# Side-chain replacements in a minibinder against ferredoxin

The starting design is a 92-residue helical minibinder that sits against loops and helices of its target, ferredoxin, a small electron-carrying protein.

Target sequence: MGLKVRVDQDTCTACELCYDRIPEVFKDIGDGIADVVKVDIEDGDERWMNVPEDLADDVQEVADECPSGSIIVEEE

Starting binder sequence: SERRILRKIIEALRALERGDVRRARRLKDEVAREFERLSRRERLSRRFKRIVKNFIMFMILYERDRRRMERMEGGRYFIRVHIRKAEELLNQ

Co-folded model of the target and the binder:
């Protein structure tokens, strides 16, 4: 069992922390709005990436530091 | 004008860096009113509209929990990034 992550782009305020810190997981898709670098699970409009185990703590930390709470982390 | 709004956004974010939240809040209210008036009269670029909307959302979050926003790394990142973005538009 591992983690998956997505970005709620409707609430993202483009602070740029996530992809500055973890470019292996997050990228800028234009104007600072973040998305995951690859989609492993697509559930409707939700575009999830599986979080590499060695990045799990880092991804959770970045999610906690997101001002708008736009980085959503869940267990698979 | 767009330039006046951008200067107010920069000033508000600088005020937050100094801890002057009252000034930042007043400037946010001015930005919101001026943006509404301008958007009814002119077609505005996507980049400009995005900066204004991001700034207003950030200020709402800041007003909701000042200490959280002051302590969190993402809050400090937002301030620096959006000053940069606003300055870039002013220099066009």
């Amino acid at each position: 069992m591992g983690l998956k992550v997505r970005v709620d782009q409707d609430t993202c305020t483009a602070c740029e922390l996530c992809y500055d810190r973890i470019p292996e997981v997050f990228k800028d898709i234009g104007d600072g709005i973040a998305d995951v670098v690859k989609v492993d699970i697509e559930d409707g409009d939700e575009r999830w990436m599986n979080v590499p185990e060695d990045l799990a703590d880092d991804v959770q930390e970045v999610a906690d530091e997101c001002p708008s709470g736009s980085i959503i982390v869940e267990e698979e | 004008s767009e330039r006046r709004i951008l200067r107010k956004i920069i000033e508000a974010l600088r005020a937050l860096e100094r801890g002057d939240v009252r000034r930042a809040r007043r400037l946010k209210d001015e930005v919101a009113r001026e943006f509404e008036r301008l958007s009814r009269r002119e077609r505005l670029s996507r980049r400009f509209k995005r900066i204004v909307k991001n700034f207003i959302m950030f200020m709402i979050l800041y007003e909701r929990d000042r200490r959280r926003m002051e302590r969190m790394e993402g809050g400090r990142y937002f301030i620096r990034v959006h000053i940069r973005k606003a300055e870039e538009l002013l220099n066009q």

Binder helix 3 lies along target I33, T13 and S68, while helix 4 and the following loop meet target E65 and P67. Helix 5 covers target T13 to L17 and forms salt bridges with target E16 and R21.

Nothing here is measured: all structures and binding effects come from a predictive model. Each mutant is made from, and compared with, the baseline, meaning the best design so far. Replacements are always in the binder.

## F78S

Does F78S enhance binding to the target?

Result: No, it greatly reduces predicted binding. In the baseline, the F78 ring on helix 5 packs against target T13 and C15. With serine, the model cannot place the binder confidently, suggesting that this large nonpolar side chain helps seat it.

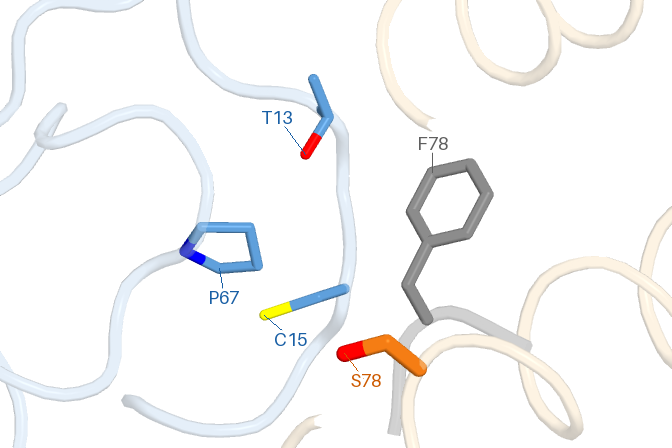
F78S overlaid on the baseline pose near target T13, C15 and P67, with the old side chain gray, the new one orange and target residues blue. Each close-up shows one of several predicted models, with close polar atoms joined by dashes; the discussion ignores those that don't recur across predictions.

## M72I

True or false: M72I would outperform the baseline in binding the target.

Result: True, it is predicted to bind better. Both side chains pack against target E65 and P67 from the binder's loop, but binder R68 now adds hydrogen bonds to the backbone of target D64 and C66. The stiffer, branched isoleucine may steady this region. M72I joins the baseline.

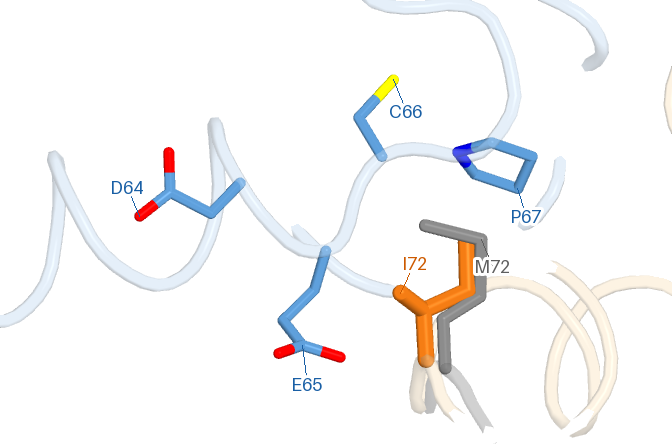
M72I beside target D64, E65, C66 and P67.

## H82Y

Is the effect of H82Y on affinity positive, negative or null?

Result: Negative, in the prediction. H82 on helix 5 packs against target A14, whereas tyrosine hydrogen-bonds to the backbone of target T13. The new bond apparently does not compensate for losing the smaller ring's fit.

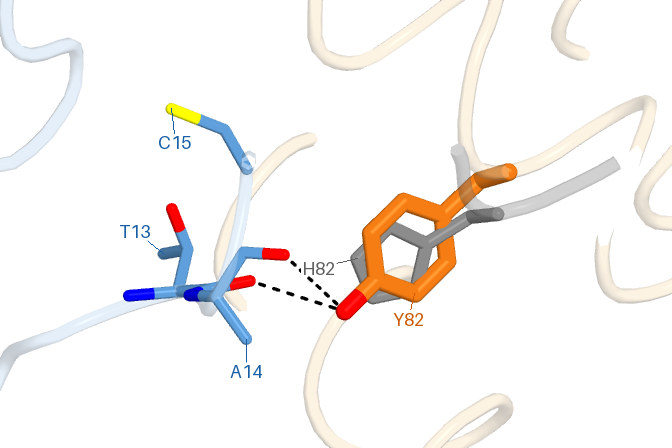
H82Y beside target T13, A14 and C15.

## N54S

Would one anticipate N54S to bind less well than the baseline?

Result: No, comparable binding is predicted. N54 on helix 3 packs against target T13 and hydrogen-bonds to its backbone. Serine keeps only the packing, so the bond seems dispensable. The baseline retains N54.

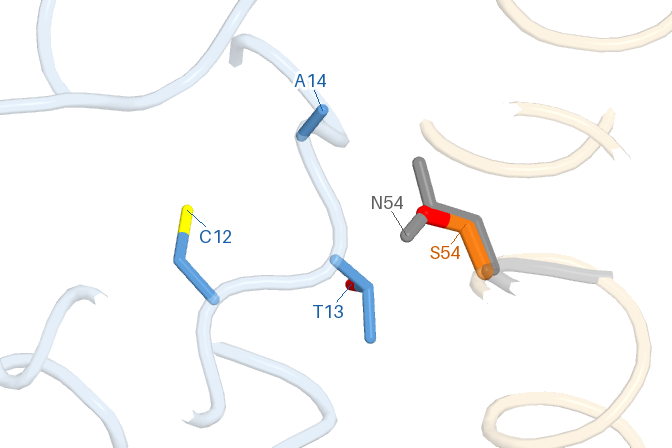
N54S beside target C12, T13 and A14.

## F78S with I72 in place

Does F78S enhance binding in this baseline?

Result: No, predicted binding falls sharply. Serine only grazes target C15 and P67, where phenylalanine packs against target T13 and C15. Binder V81 gains contact with target C15, but binder E73 and H82 lose their packing on target L17 and A14, respectively. Removing the ring seems to unsettle helix 5 more widely.

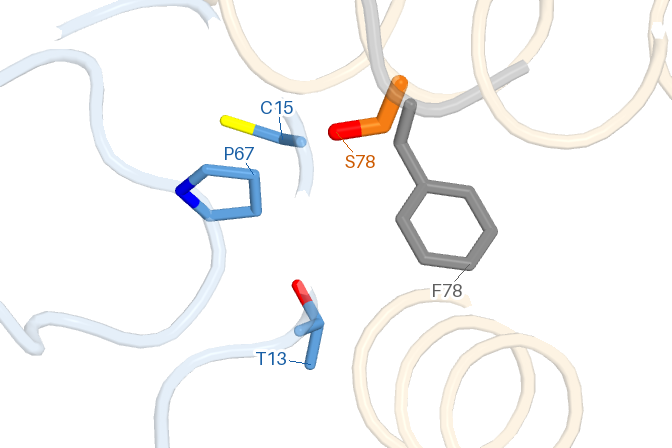
F78S beside target T13, C15 and P67.

## F78L

True or false: F78L would bind better than the baseline.

Result: False, it is predicted to bind far worse. No reliable pose emerges, although leucine is also nonpolar. Packing against target T13 and C15 probably needs phenylalanine's size and flat shape as well.

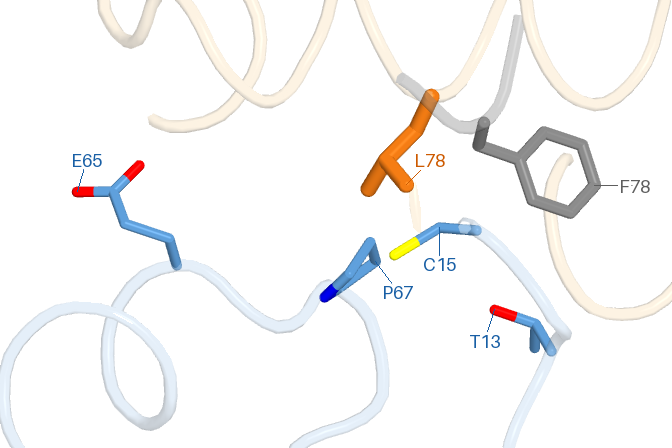
F78L overlaid on the baseline pose near target T13, C15, E65 and P67.

## M57Q

Is the effect of M57Q on affinity positive, negative or null?

Result: Essentially null, as modelled. Glutamine packs against target T13 just as methionine does, suggesting that this helix 3 site tolerates a polar group of similar length. The baseline keeps M57.

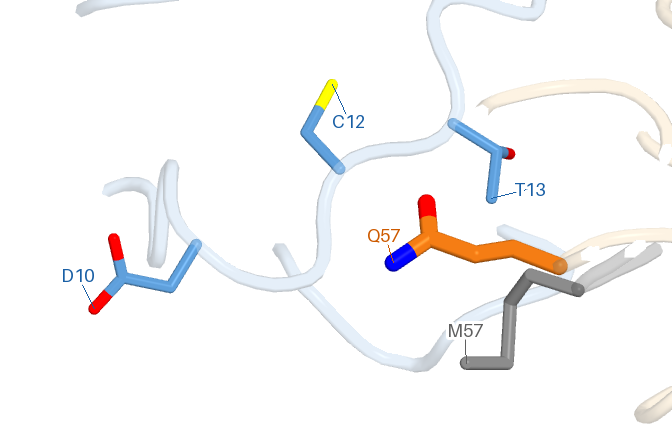
M57Q beside target D10, C12 and T13.

## L61N

Should one anticipate weaker binding from L61N?

Result: No, the prediction is about level with the baseline. L61 on helix 3 packs against target S68, while asparagine merely brushes target P67 and S68. Binder R68 also loses its hydrogen bond to the target P67 backbone. These losses seem affordable, but L61N is not carried forward.

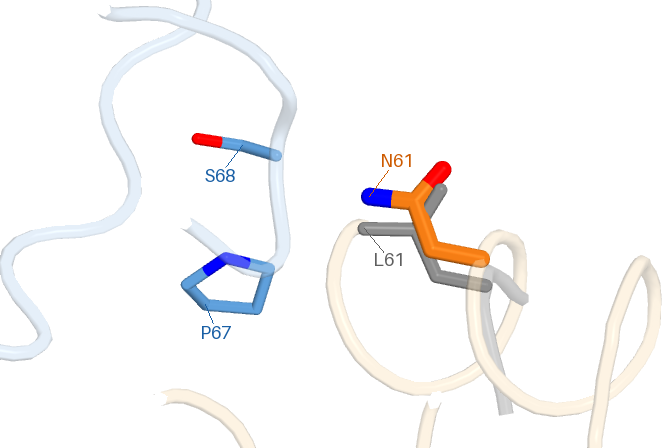
L61N beside target P67 and S68.

## R50Y

Does R50Y enhance binding?

Result: No, predicted binding is essentially unaltered. In this baseline, R50 on helix 3 makes only glancing contact with target I33. Tyrosine packs against target D31 instead, with no evident benefit, so R50 stays.

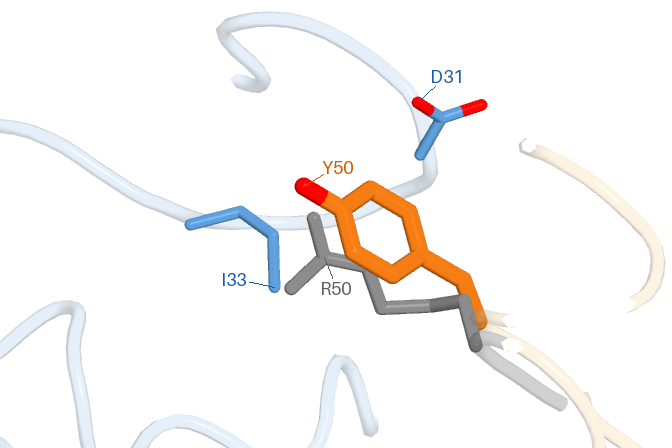
R50Y beside target D31 and I33.

## R68E/F78Y

True or false: R68E/F78Y would outperform the baseline.

Result: False, it is predicted to underperform by a wide margin. R68 on helix 4 hydrogen-bonds to the backbone of target D64, C66 and P67. Glutamate cannot donate such bonds and makes no lasting contact. Y78 preserves the packing on target T13 and C15. Binder H82 gains a bond to the target A14 backbone, while binder F58 loses contact with target P67. Negative charge near an acidic stretch of the target is a plausible cause, but the tyrosine's added hydroxyl could also contribute.

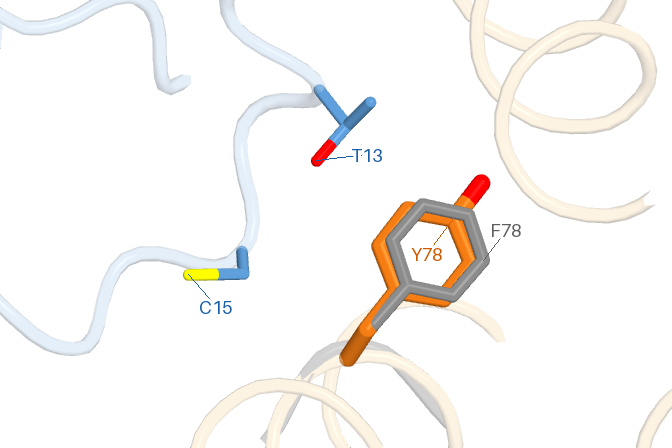
F78Y beside target T13 and C15.

## R47H/M57L

Is the effect of R47H/M57L on affinity positive, negative or null?

Result: Close to null, by prediction. On helix 3, H47 hydrogen-bonds to target D31, which arginine scarcely reaches. L57 keeps methionine's contact with target T13 and adds target T11. The extra contacts bring no clear gain, and neither replacement is kept.

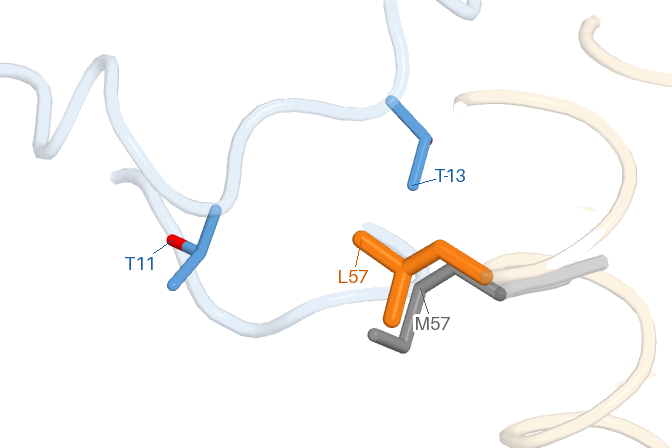
M57L beside target T11 and T13.

## N54T

Would one anticipate N54T to bind less well than the baseline?

Result: No, better binding is predicted. Threonine gives up asparagine's hydrogen bond to the target T13 backbone but still packs against that residue, and binder L61 gains contact with target P67. Since serine loses the same bond without benefit, threonine's extra methyl group may improve the fit. N54T joins M72I in the baseline.

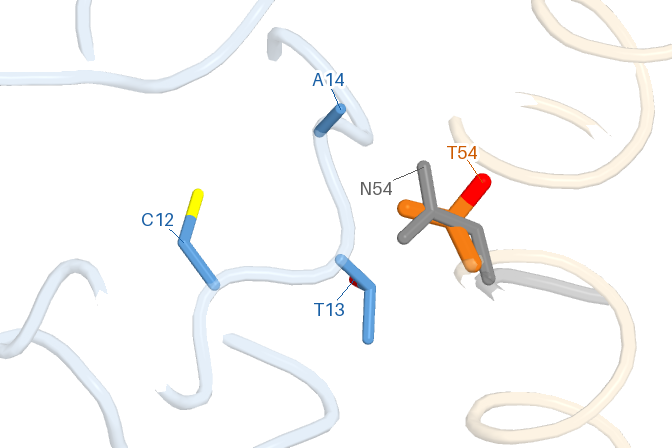
N54T beside target C12, T13 and A14.

## H82Y with T54 in place

Does H82Y enhance binding in this baseline?

Result: No, it markedly reduces predicted binding. Tyrosine again trades packing on target A14 for a bond to the target T13 backbone. This time, binder M57 also loses contact with target T11, and binder L61 with target P67. The larger ring may nudge the binder out of position.

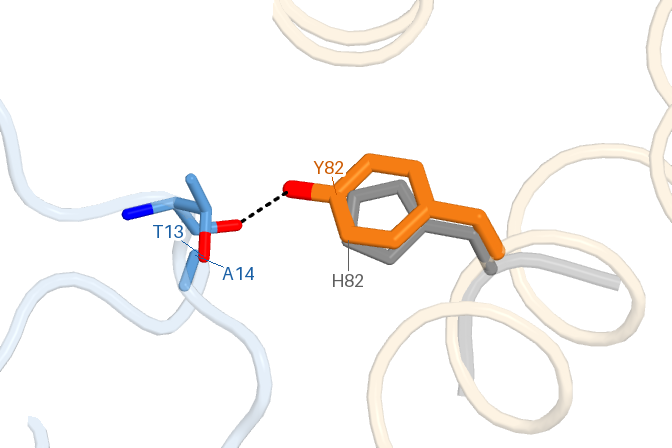
H82Y beside target T13 and A14.

## R46E/F78M

True or false: R46E/F78M would outperform the baseline.

Result: False, much weaker binding is predicted. R46 on helix 3 forms a salt bridge with target D31, whereas the like-charged glutamate has no steady partner. M78 still packs against target T13 and C15, but lacks a rigid ring. Binder K85 gains a bond to the target D31 backbone, while binder M57 and F58 lose target T11 and P67, respectively. Either replacement, or both, could be responsible.

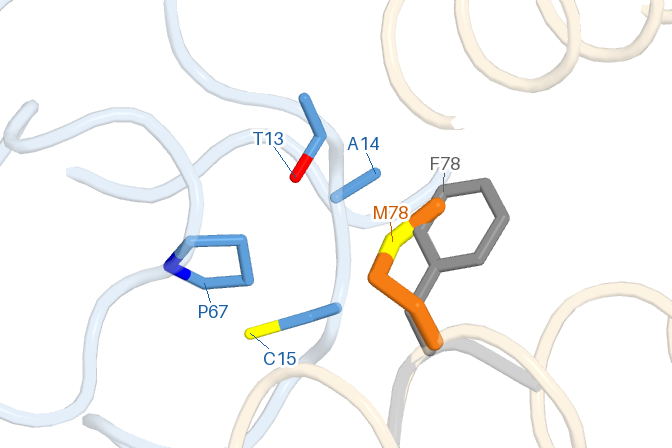
F78M beside target T13, A14, C15 and P67.

## R68W/V81F

Is the effect of R68W/V81F on affinity positive, negative or null?

Result: Strongly negative, as computed. The model finds no convincing placement for this mutant. Bulky rings replace both R68, which bonds to the backbone of target D64, C66 and P67, and V81, which packs against target E16 from helix 5. Lost bonds or crowding could explain it, and the two replacements cannot be judged separately.

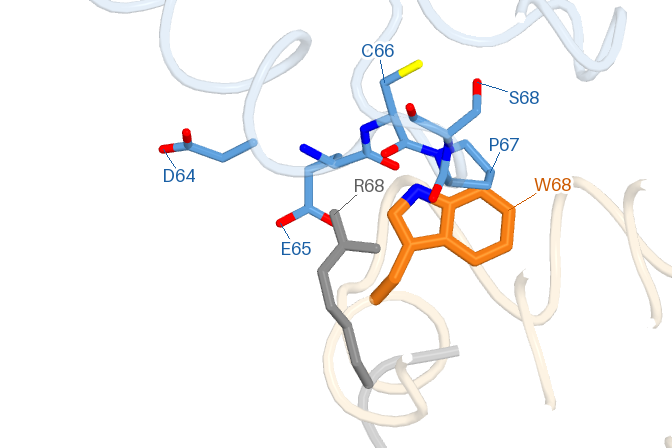
R68W overlaid on the baseline pose near target D64 to S68.

## V52A/I60E

Should one anticipate weaker binding from V52A/I60E?

Result: No, the model anticipates better binding. Neither helix 3 position makes steady contact with the target before or after, so contacts do not explain the gain. Alanine and glutamate favor helices more than valine and isoleucine do, which might stabilize the binder. Both enter the baseline, with their separate contributions unknown.

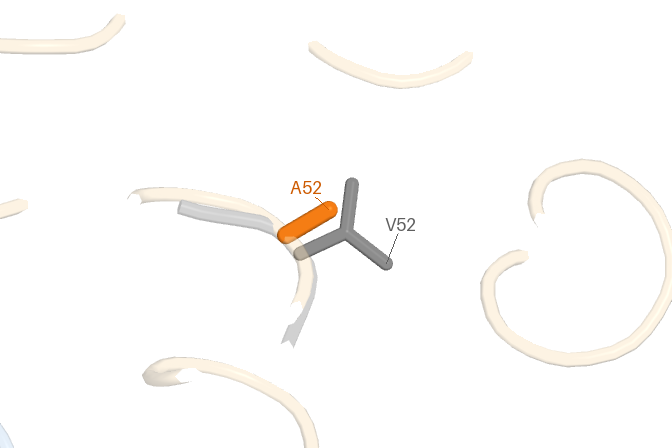
V52A, with no target residue close enough to be drawn.

## F58L/I72M

Does F58L/I72M enhance binding?

Result: No, predicted binding drops steeply. L58 on helix 3 keeps phenylalanine's contact with target P67 and adds target T13, while M72 still packs against target E65 and P67. Binder V81 gains contact with target C15, and binder K85 bonds to the target A14 backbone. However, binder H82 loses target A14, and binder R68 loses the bonds to target D64 and C66 that arrived with isoleucine. This fits a steadying role for I72, though F58L may share responsibility.

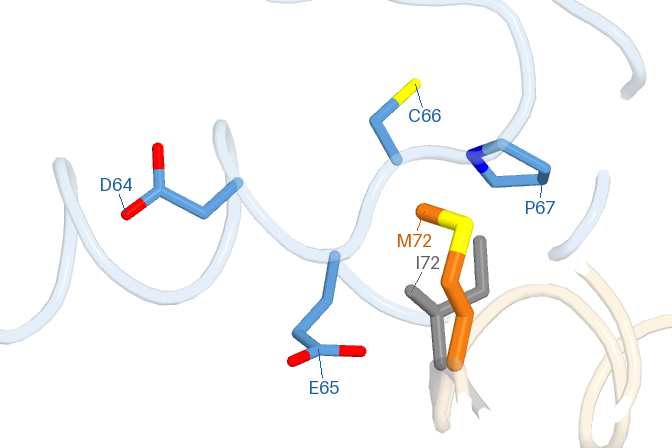
I72M beside target D64, E65, C66 and P67.

## What this target wants from a binder

The best design carries V52A/N54T/I60E/M72I. It is predicted to bind far better than the starting design, with a confidently modelled interface.

Final binder sequence: SERRILRKIIEALRALERGDVRRARRLKDEVAREFERLSRRERLSRRFKRIAKTFIMFMELYERDRRRMERIEGGRYFIRVHIRKAEELLNQ

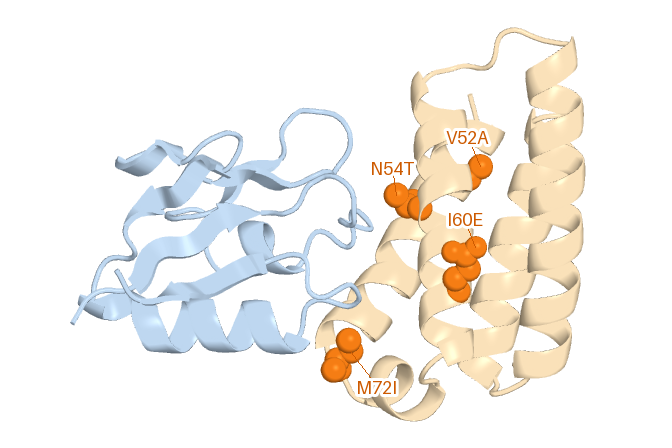
The final complex, with the target pale blue, the binder pale orange and side chains that differ from the start as orange spheres.

On helix 5, the predictions favor phenylalanine at binder position 78, against target T13 and C15, and histidine at 82, against target A14. They also favor compact, branched side chains at two binder sites: threonine at 54, on target T13, and isoleucine at 72, on target E65 and P67. Binder A52 and E60 are favored as a pair, away from the interface.

Binder R68 bonds to the target backbone, R46 pairs with target D31, and F58 packs against target P67. All look worth keeping, although each is changed only alongside another replacement. Other binder contacts persist but go untested: R84 and K85 with target E16, E73 with target R21, Y77 with target D20, G74 with the target E65 backbone, and M69 with target P67. Binder positions 47, 50, 57 and 61 tolerate the replacements tried.

The predictions argue against giving up the phenylalanine at 78 or putting tyrosine at 82. More tentatively, they discourage glutamate at 46 or 68 and bulky rings at 68 and 81 together. Against this target, a close fit appears to count for more than simply adding a hydrogen bond.